# Mutating a nanobody against an ABM domain protein

The target is an ABM domain-containing protein from Actinomycetota, possibly one domain of a longer chain. Its site spans strands, helices and loops, mixing hydrophobic side chains with charged ones.

Target sequence: MPEPREPAFVVSSEVHVEVDGADGLEGAFRDRLGAVDGWPGFRHLEVWRDVTRPGQYLMVSWWDAREDWVAYMRSDAHGRSHARMPDDPAPRAAGVRRWELVAE

Starting nanobody: QVQLVESGGGLVQAGGSLRLSCAASGSISLILRMGWYRQAPGKQRELVAAISLGGKPRYADSVKGRFTISRDNAKNTVYLQMNSLKPGDTAVYYCNLRAIPFLMQEEYWGQGTQVTVSS

Modelled complex:
Amino acid sequence: MPEPREPAFVVSSEVHVEVDGADGLEGAFRDRLGAVDGWPGFRHLEVWRDVTRPGQYLMVSWWDAREDWVAYMRSDAHGRSHARMPDDPAPRAAGVRRWELVAE
Amino acid sequence: QVQLVESGGGLVQAGGSLRLSCAASGSISLILRMGWYRQAPGKQRELVAAISLGGKPRYADSVKGRFTISRDNAKNTVYLQMNSLKPGDTAVYYCNLRAIPFLMQEEYWGQGTQVTVSS
């Protein structure tokens, strides 16, 4: 029996693209998933396609702990601040949810 | 970190042309959409043109037939060719990028470039 892993901290985020780009997106996801590495506390990434809404995807990532995901978000926040327009509210990524394992 | 560099704005006579460009640089895994918005003083920001990952362009009705959007994926650059310019096209034009830098979709904006069309 494999050893039980520490419960993961899980984040899901929505991605929407126009239908004309969906095949290119899926190819790009496969290429990028093979190249994803090295973030402290990052475990795994999956990308799911909504079977009823064309162009709608869910990215799901598994982390050792919430603090690791927060550190990643802080590393990315500088880029969002740079992109923010004057007098515009800072946008949050729509459809981001955070999950803890309660059963398996 | 993503950076957008816009260029090509300026002052032009009605009927003239300008070409805007916007180059994206930084840690970008995938660019989903590039586009241009504009905002005139006292008005809401409006979409001018966008181009999808698949290369399909989309235009505001007010610019169809006069403006052409294109992208160069090798350079991560989007262009807006603006022909037959009218005084009503006067605005600050903003480059917009929708991308996945690593694990999440993010949206980025340029600092804007002024386009002024004199009668």

Both chains are numbered sequentially, without an antibody numbering scheme. All structures and outcomes here are computed, and none has been measured. Each mutant is compared with the baseline, the best design up to that point. Mutations are always in the nanobody, and target residues are identified as such.

## S29→N and F102→Y

Q: What happens with S29→N in CDR1 and F102→Y in CDR3?

A: The pair is predicted to be harmless, and the baseline stays. N29 only grazes target R32, which serine lay against. Y102 keeps target W39 and Y72 but trades V36 for R32, a modest rearrangement around a similar ring.

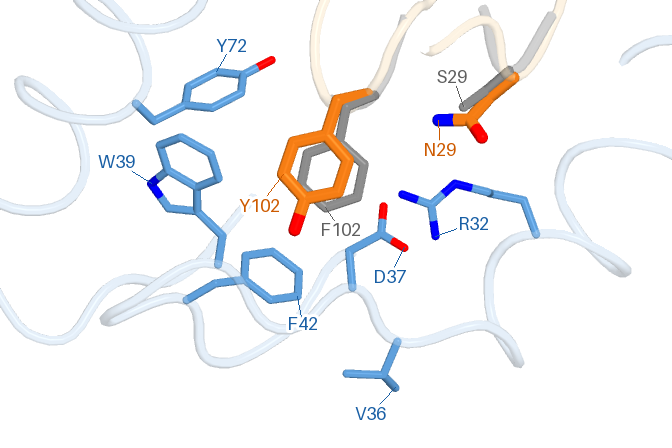
F102→Y and S29→N near target R32, W39 and Y72, with old side chains gray, new ones orange and target residues blue. Only one of the repeated predictions is pictured each time, with dashes for its possible hydrogen bonds; some don't hold up in repeat predictions, and the text doesn't count them.

## L30→F and S52→P

Q: How do L30→F in CDR1 and S52→P in CDR2 fare?

A: They rank level with the baseline and are not kept. F30 reaches beyond target A28 to L25, F29 and R32. P52 meets target G21 but lacks serine's hydrogen bond to target D20, so gains and losses may cancel.

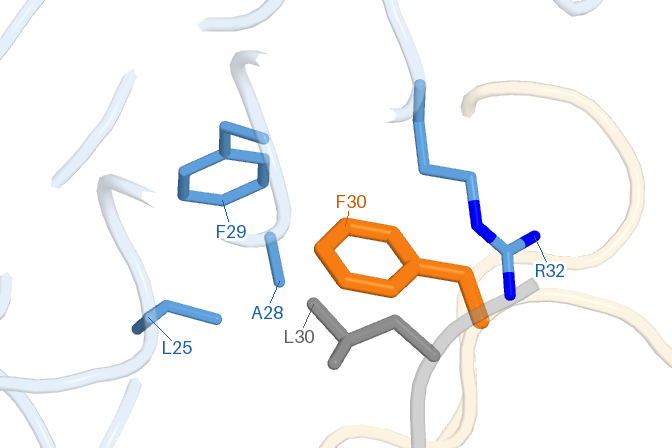
L30→F beside target L25, A28, F29 and R32.

## I100→K and F102→I

Q: What follows from I100→K and F102→I in CDR3?

A: The mutant ranks far worse and yields no reliable pose. I100 sat against target V15, F29 and M59, a greasy surface probably ill suited to lysine's charge. The ring at 102 also disappears, so the blame cannot be divided.

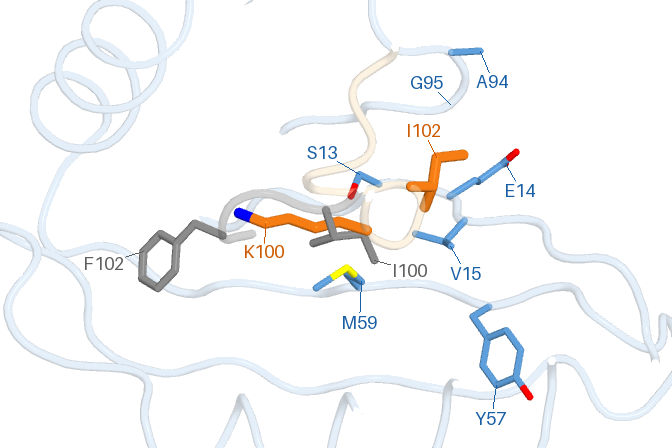
F102→I and I100→K laid onto the baseline pose, near target S13, V15 and M59.

## I100→T

Q: What does I100→T do alone?

A: It is computed to be unfavorable, and the binding pose is uncertain. Threonine branches like isoleucine but is smaller and polar, suggesting that this patch needs a fuller hydrophobic side chain.

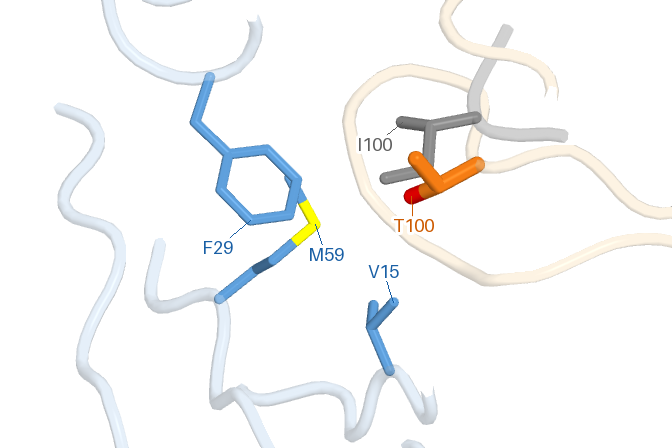
I100→T beside target V15, F29 and M59.

## F102→G, M104→P and Q105→E

Q: What about F102→G, M104→P and Q105→E, all in CDR3?

A: This mutant comes out far behind in the prediction, with no dependable pose. The mutations remove the ring touching target V36, W39 and Y72, replace the methionine touching target M73 and V96, and put a charge near target V15. Any could contribute.

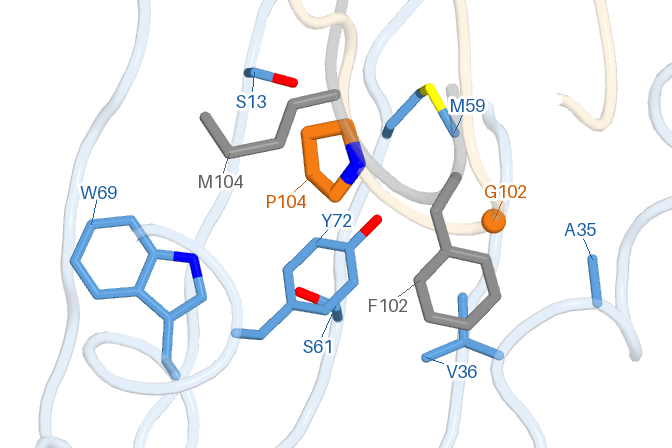
M104→P and F102→G near target S13, V36, M59 and Y72.

## Q105→P

Q: How does Q105→P perform on its own?

A: It ranks worse and cannot be placed confidently. Q105 lies against target V15 and hydrogen-bonds to the backbone of target H16. Proline cannot make that bond and may also distort the loop.

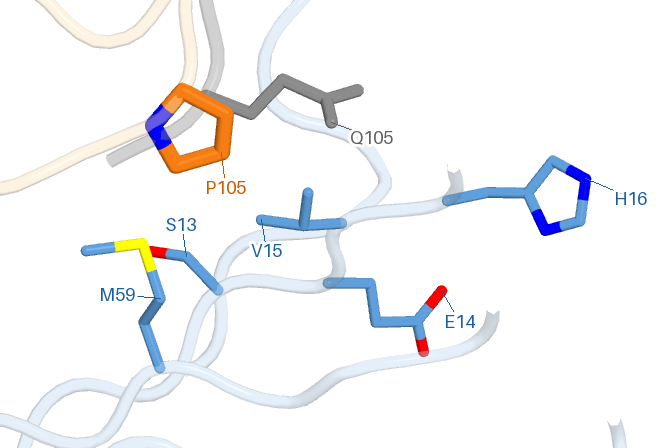
Q105→P beside target E14, V15 and H16.

## L30→I and S52→W

Q: What comes of L30→I in CDR1 with S52→W in CDR2?

A: The pair is expected to enhance affinity and becomes the baseline. I30 adds target F29 to its contact with A28. W52 gives up serine's bond to target D20 but spreads over V17, E18 and G21. Broader packing plausibly helps, though neither mutation is tested alone.

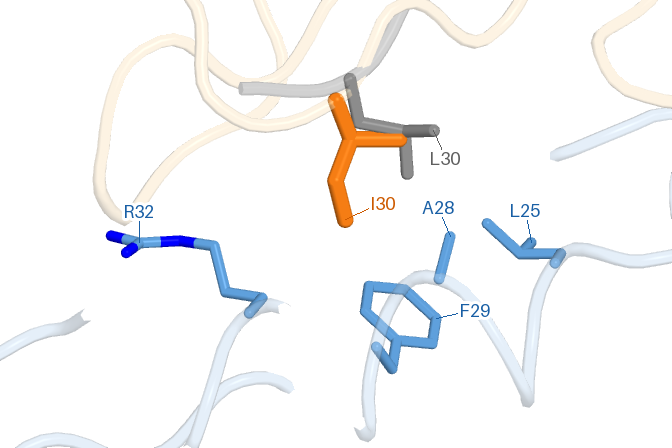
L30→I beside target L25, A28, F29 and R32.

## R58→D

Q: What is the effect of the charge reversal R58→D in CDR2?

A: It is computed to be neutral and is not adopted. Arginine only brushed target D20, while aspartate sits near the like charge of target E18. This peripheral position seems to matter little.

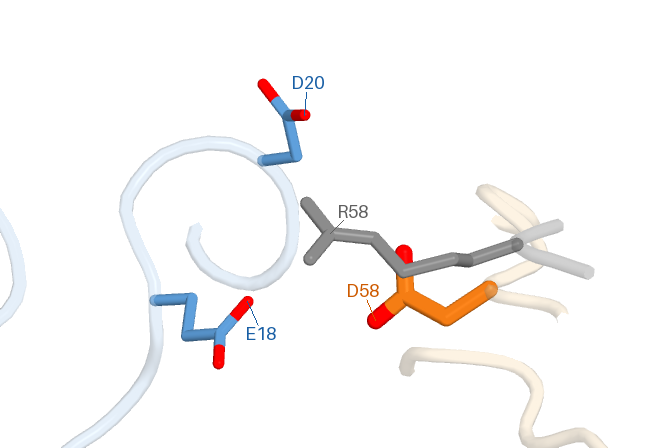
R58→D near target E18 and D20.

## W52→N, G54→Y and F102→Y

Q: Where do W52→N and G54→Y in CDR2, plus F102→Y, leave the design?

A: It comes out behind in the prediction. Y54 gains packing against target D20 and G21 and a bond to the G21 backbone. However, N52 scarcely reaches target E18, and Y102 loses target R32, W39 and F42. Losing tryptophan's broad surface is one possible cause.

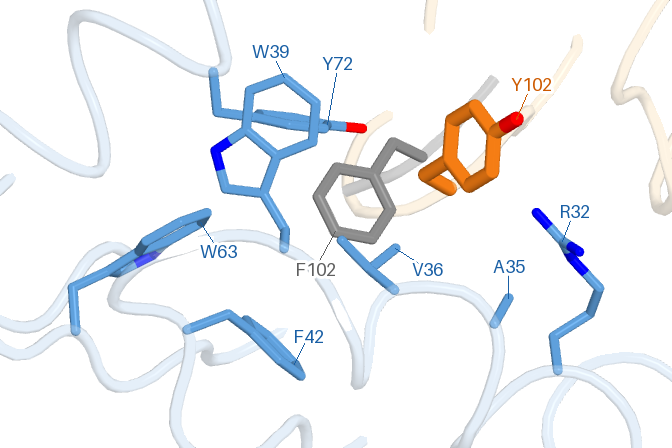
F102→Y among target R32, V36, W39, F42 and Y72.

## F102→R

Q: What does F102→R do in CDR3?

A: It is predicted to be helpful and is carried forward. The pose shifts: R102 leaves phenylalanine's contacts with target R32, W39 and F42, stays against Y72, and hydrogen-bonds to the Y72 backbone and S75. The nanobody's L103 gains target V36, M59 and Y72. A long chain with a polar tip may let its neighbor settle into this hydrophobic surface.

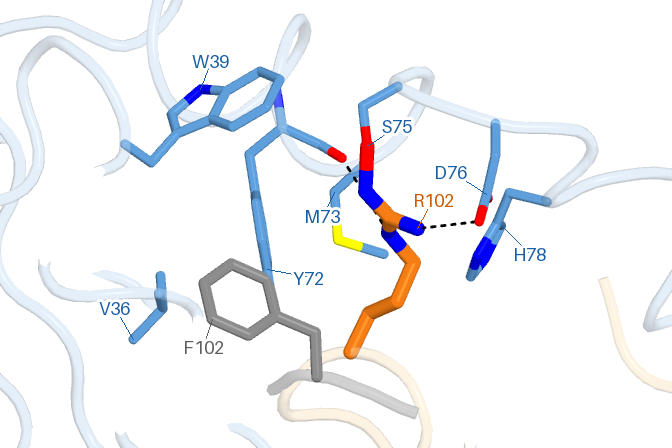
F102→R near target W39, Y72, S75 and D76.

## Q105→D

Q: How does Q105→D in CDR3 compare?

A: It is expected to reduce affinity sharply. D105 touches target R92 but loses both the V15 packing and the bond to the H16 backbone. Aspartate is probably too short, and cannot donate a hydrogen bond as glutamine's amide does.

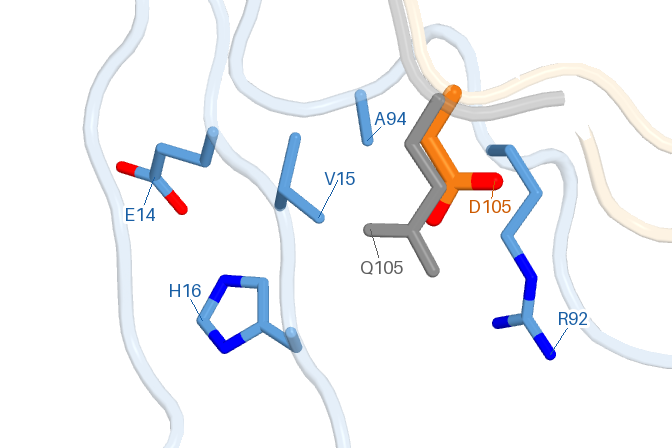
Q105→D near target V15, H16 and R92.

## L53→S and Y108→M

Q: What results from L53→S in CDR2 and Y108→M in CDR3?

A: The combination is computed to be unfavorable. S53 swaps leucine's packing against target L25 for a bond to the target G21 backbone. Y108 only skimmed target H82, and M108 finds no lasting partner, so the lost leucine is the likelier cause.

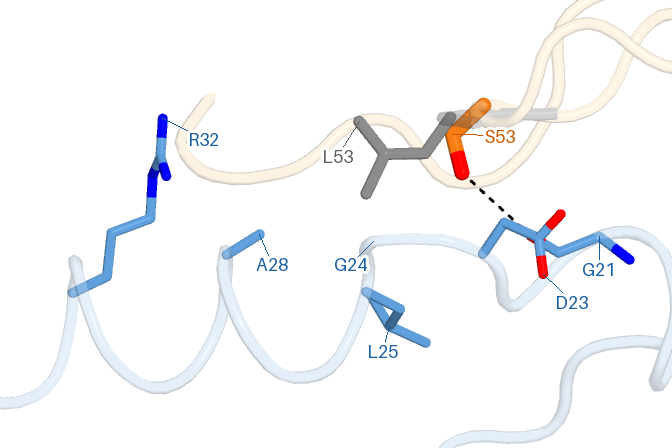
L53→S beside target G21, G24 and L25.

## I100→T and R102→H

Q: What happens when I100→T accompanies R102→H?

A: The mutant ranks far worse. T100 retains target M59 but loses V15 and F29. H102 touches target Y72, M73 and D76 without arginine's hydrogen bonds. Threonine was already unfavorable alone, so histidine's share is unclear.

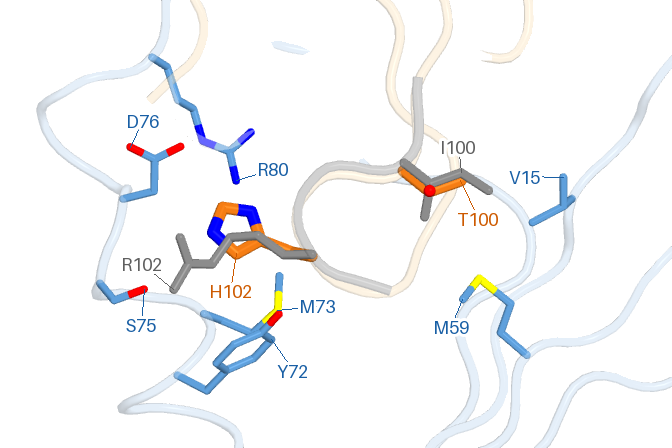
R102→H and I100→T near target V15, M59, Y72 and D76.

## P101→V

Q: What does P101→V in CDR3 change?

A: It comes out ahead in the prediction and joins the baseline. Neither residue holds a steady contact with the target. Nearby, R102 exchanges its bond to target S75 for one to the M73 backbone, and I100 loses target F29. These contacts do not explain the gain, which might reflect a freer loop.

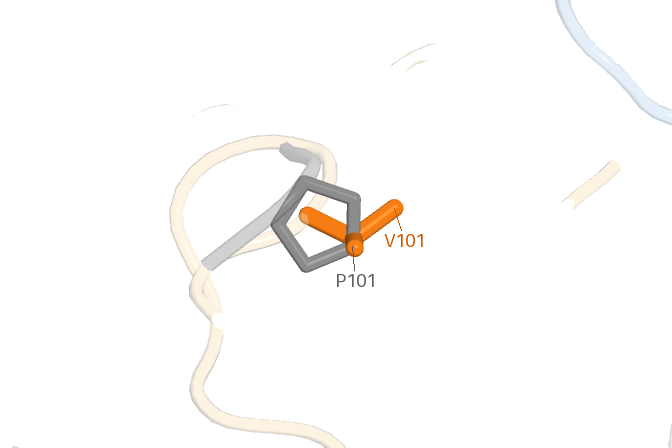
P101→V, with no target residue close enough to draw.

## W52→H, I100→F and L103→K

Q: How do W52→H in CDR2 and I100→F and L103→K in CDR3 fare together?

A: They are predicted to be very harmful, leaving no trustworthy pose. Lysine would bring charge where leucine nestled among target V36, L45, M59 and Y72. Phenylalanine may crowd target V15 and M59, and histidine offers target E18 and G21 less surface. The effects cannot be separated.

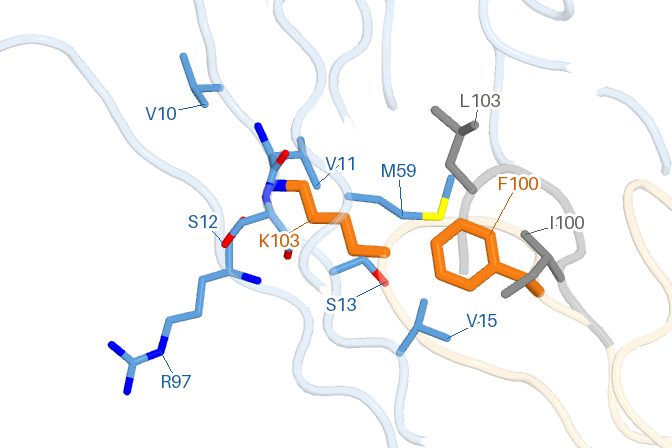
L103→K and I100→F laid onto the baseline pose, near target S13, V15 and M59.

## L32→I, R102→K and E106→F

Q: What follows from L32→I in CDR1 with R102→K and E106→F in CDR3?

A: The mutant ranks better and becomes the baseline. I32 keeps target V17 but loses L25. K102 gives up arginine's salt bridge to target D76 and bond to the M73 backbone, bonding instead to the Y72 backbone and S75. E106 had no stable partner, whereas F106 rests against target R80, R92 and A93. An aromatic ring suits arginine's flat, charged end, but the credit belongs to the set.

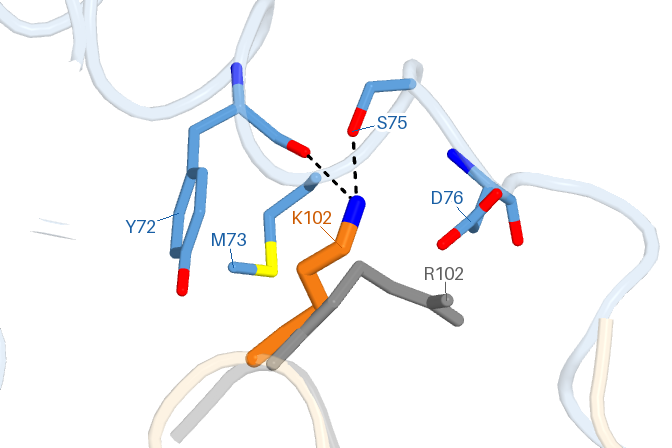
R102→K beside target Y72, M73, S75 and D76.

## The resulting design

This last mutant is the best overall, ranking far better than the start, with a confidently predicted interface. It carries L30→I, L32→I, S52→W, P101→V, F102→K and E106→F.

Final sequence: QVQLVESGGGLVQAGGSLRLSCAASGSISIIIRMGWYRQAPGKQRELVAAIWLGGKPRYADSVKGRFTISRDNAKNTVYLQMNSLKPGDTAVYYCNLRAIVKLMQFEYWGQGTQVTVSS

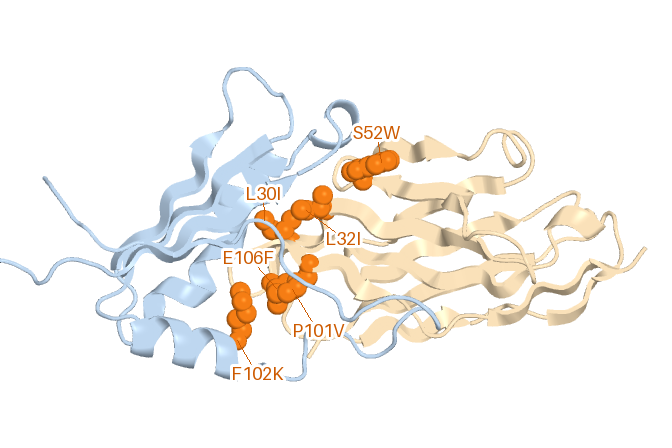
The final complex, with the target pale blue, the nanobody pale orange and the mutated side chains as orange spheres.

## What this target wants

The predictions favor an interface centered on CDR3. I100 covers target V15 and M59, L103 sits among target V36, L45, M59 and Y72, and M104 reaches target M73 and V96. Glutamine is preferred at 105, where it bonds to the target H16 backbone. Position 102 does best with a long, basic side chain near target Y72 and S75, and valine outranks proline at 101.

Around this core, the favored design has I30 against target A28 and F29, W52 over target E18 and G21, L53 against target L25, and F106 beside target R80 and R92, although these were tested only in combinations. Framework R45 and Y94 meet target M85, and R45 also pairs with target D88.

The clearest things to avoid in the predictions are threonine at 100 and proline or aspartate at 105. Combinations that put charge at 100 or 103, or shrink W52 or L53, also rank worse.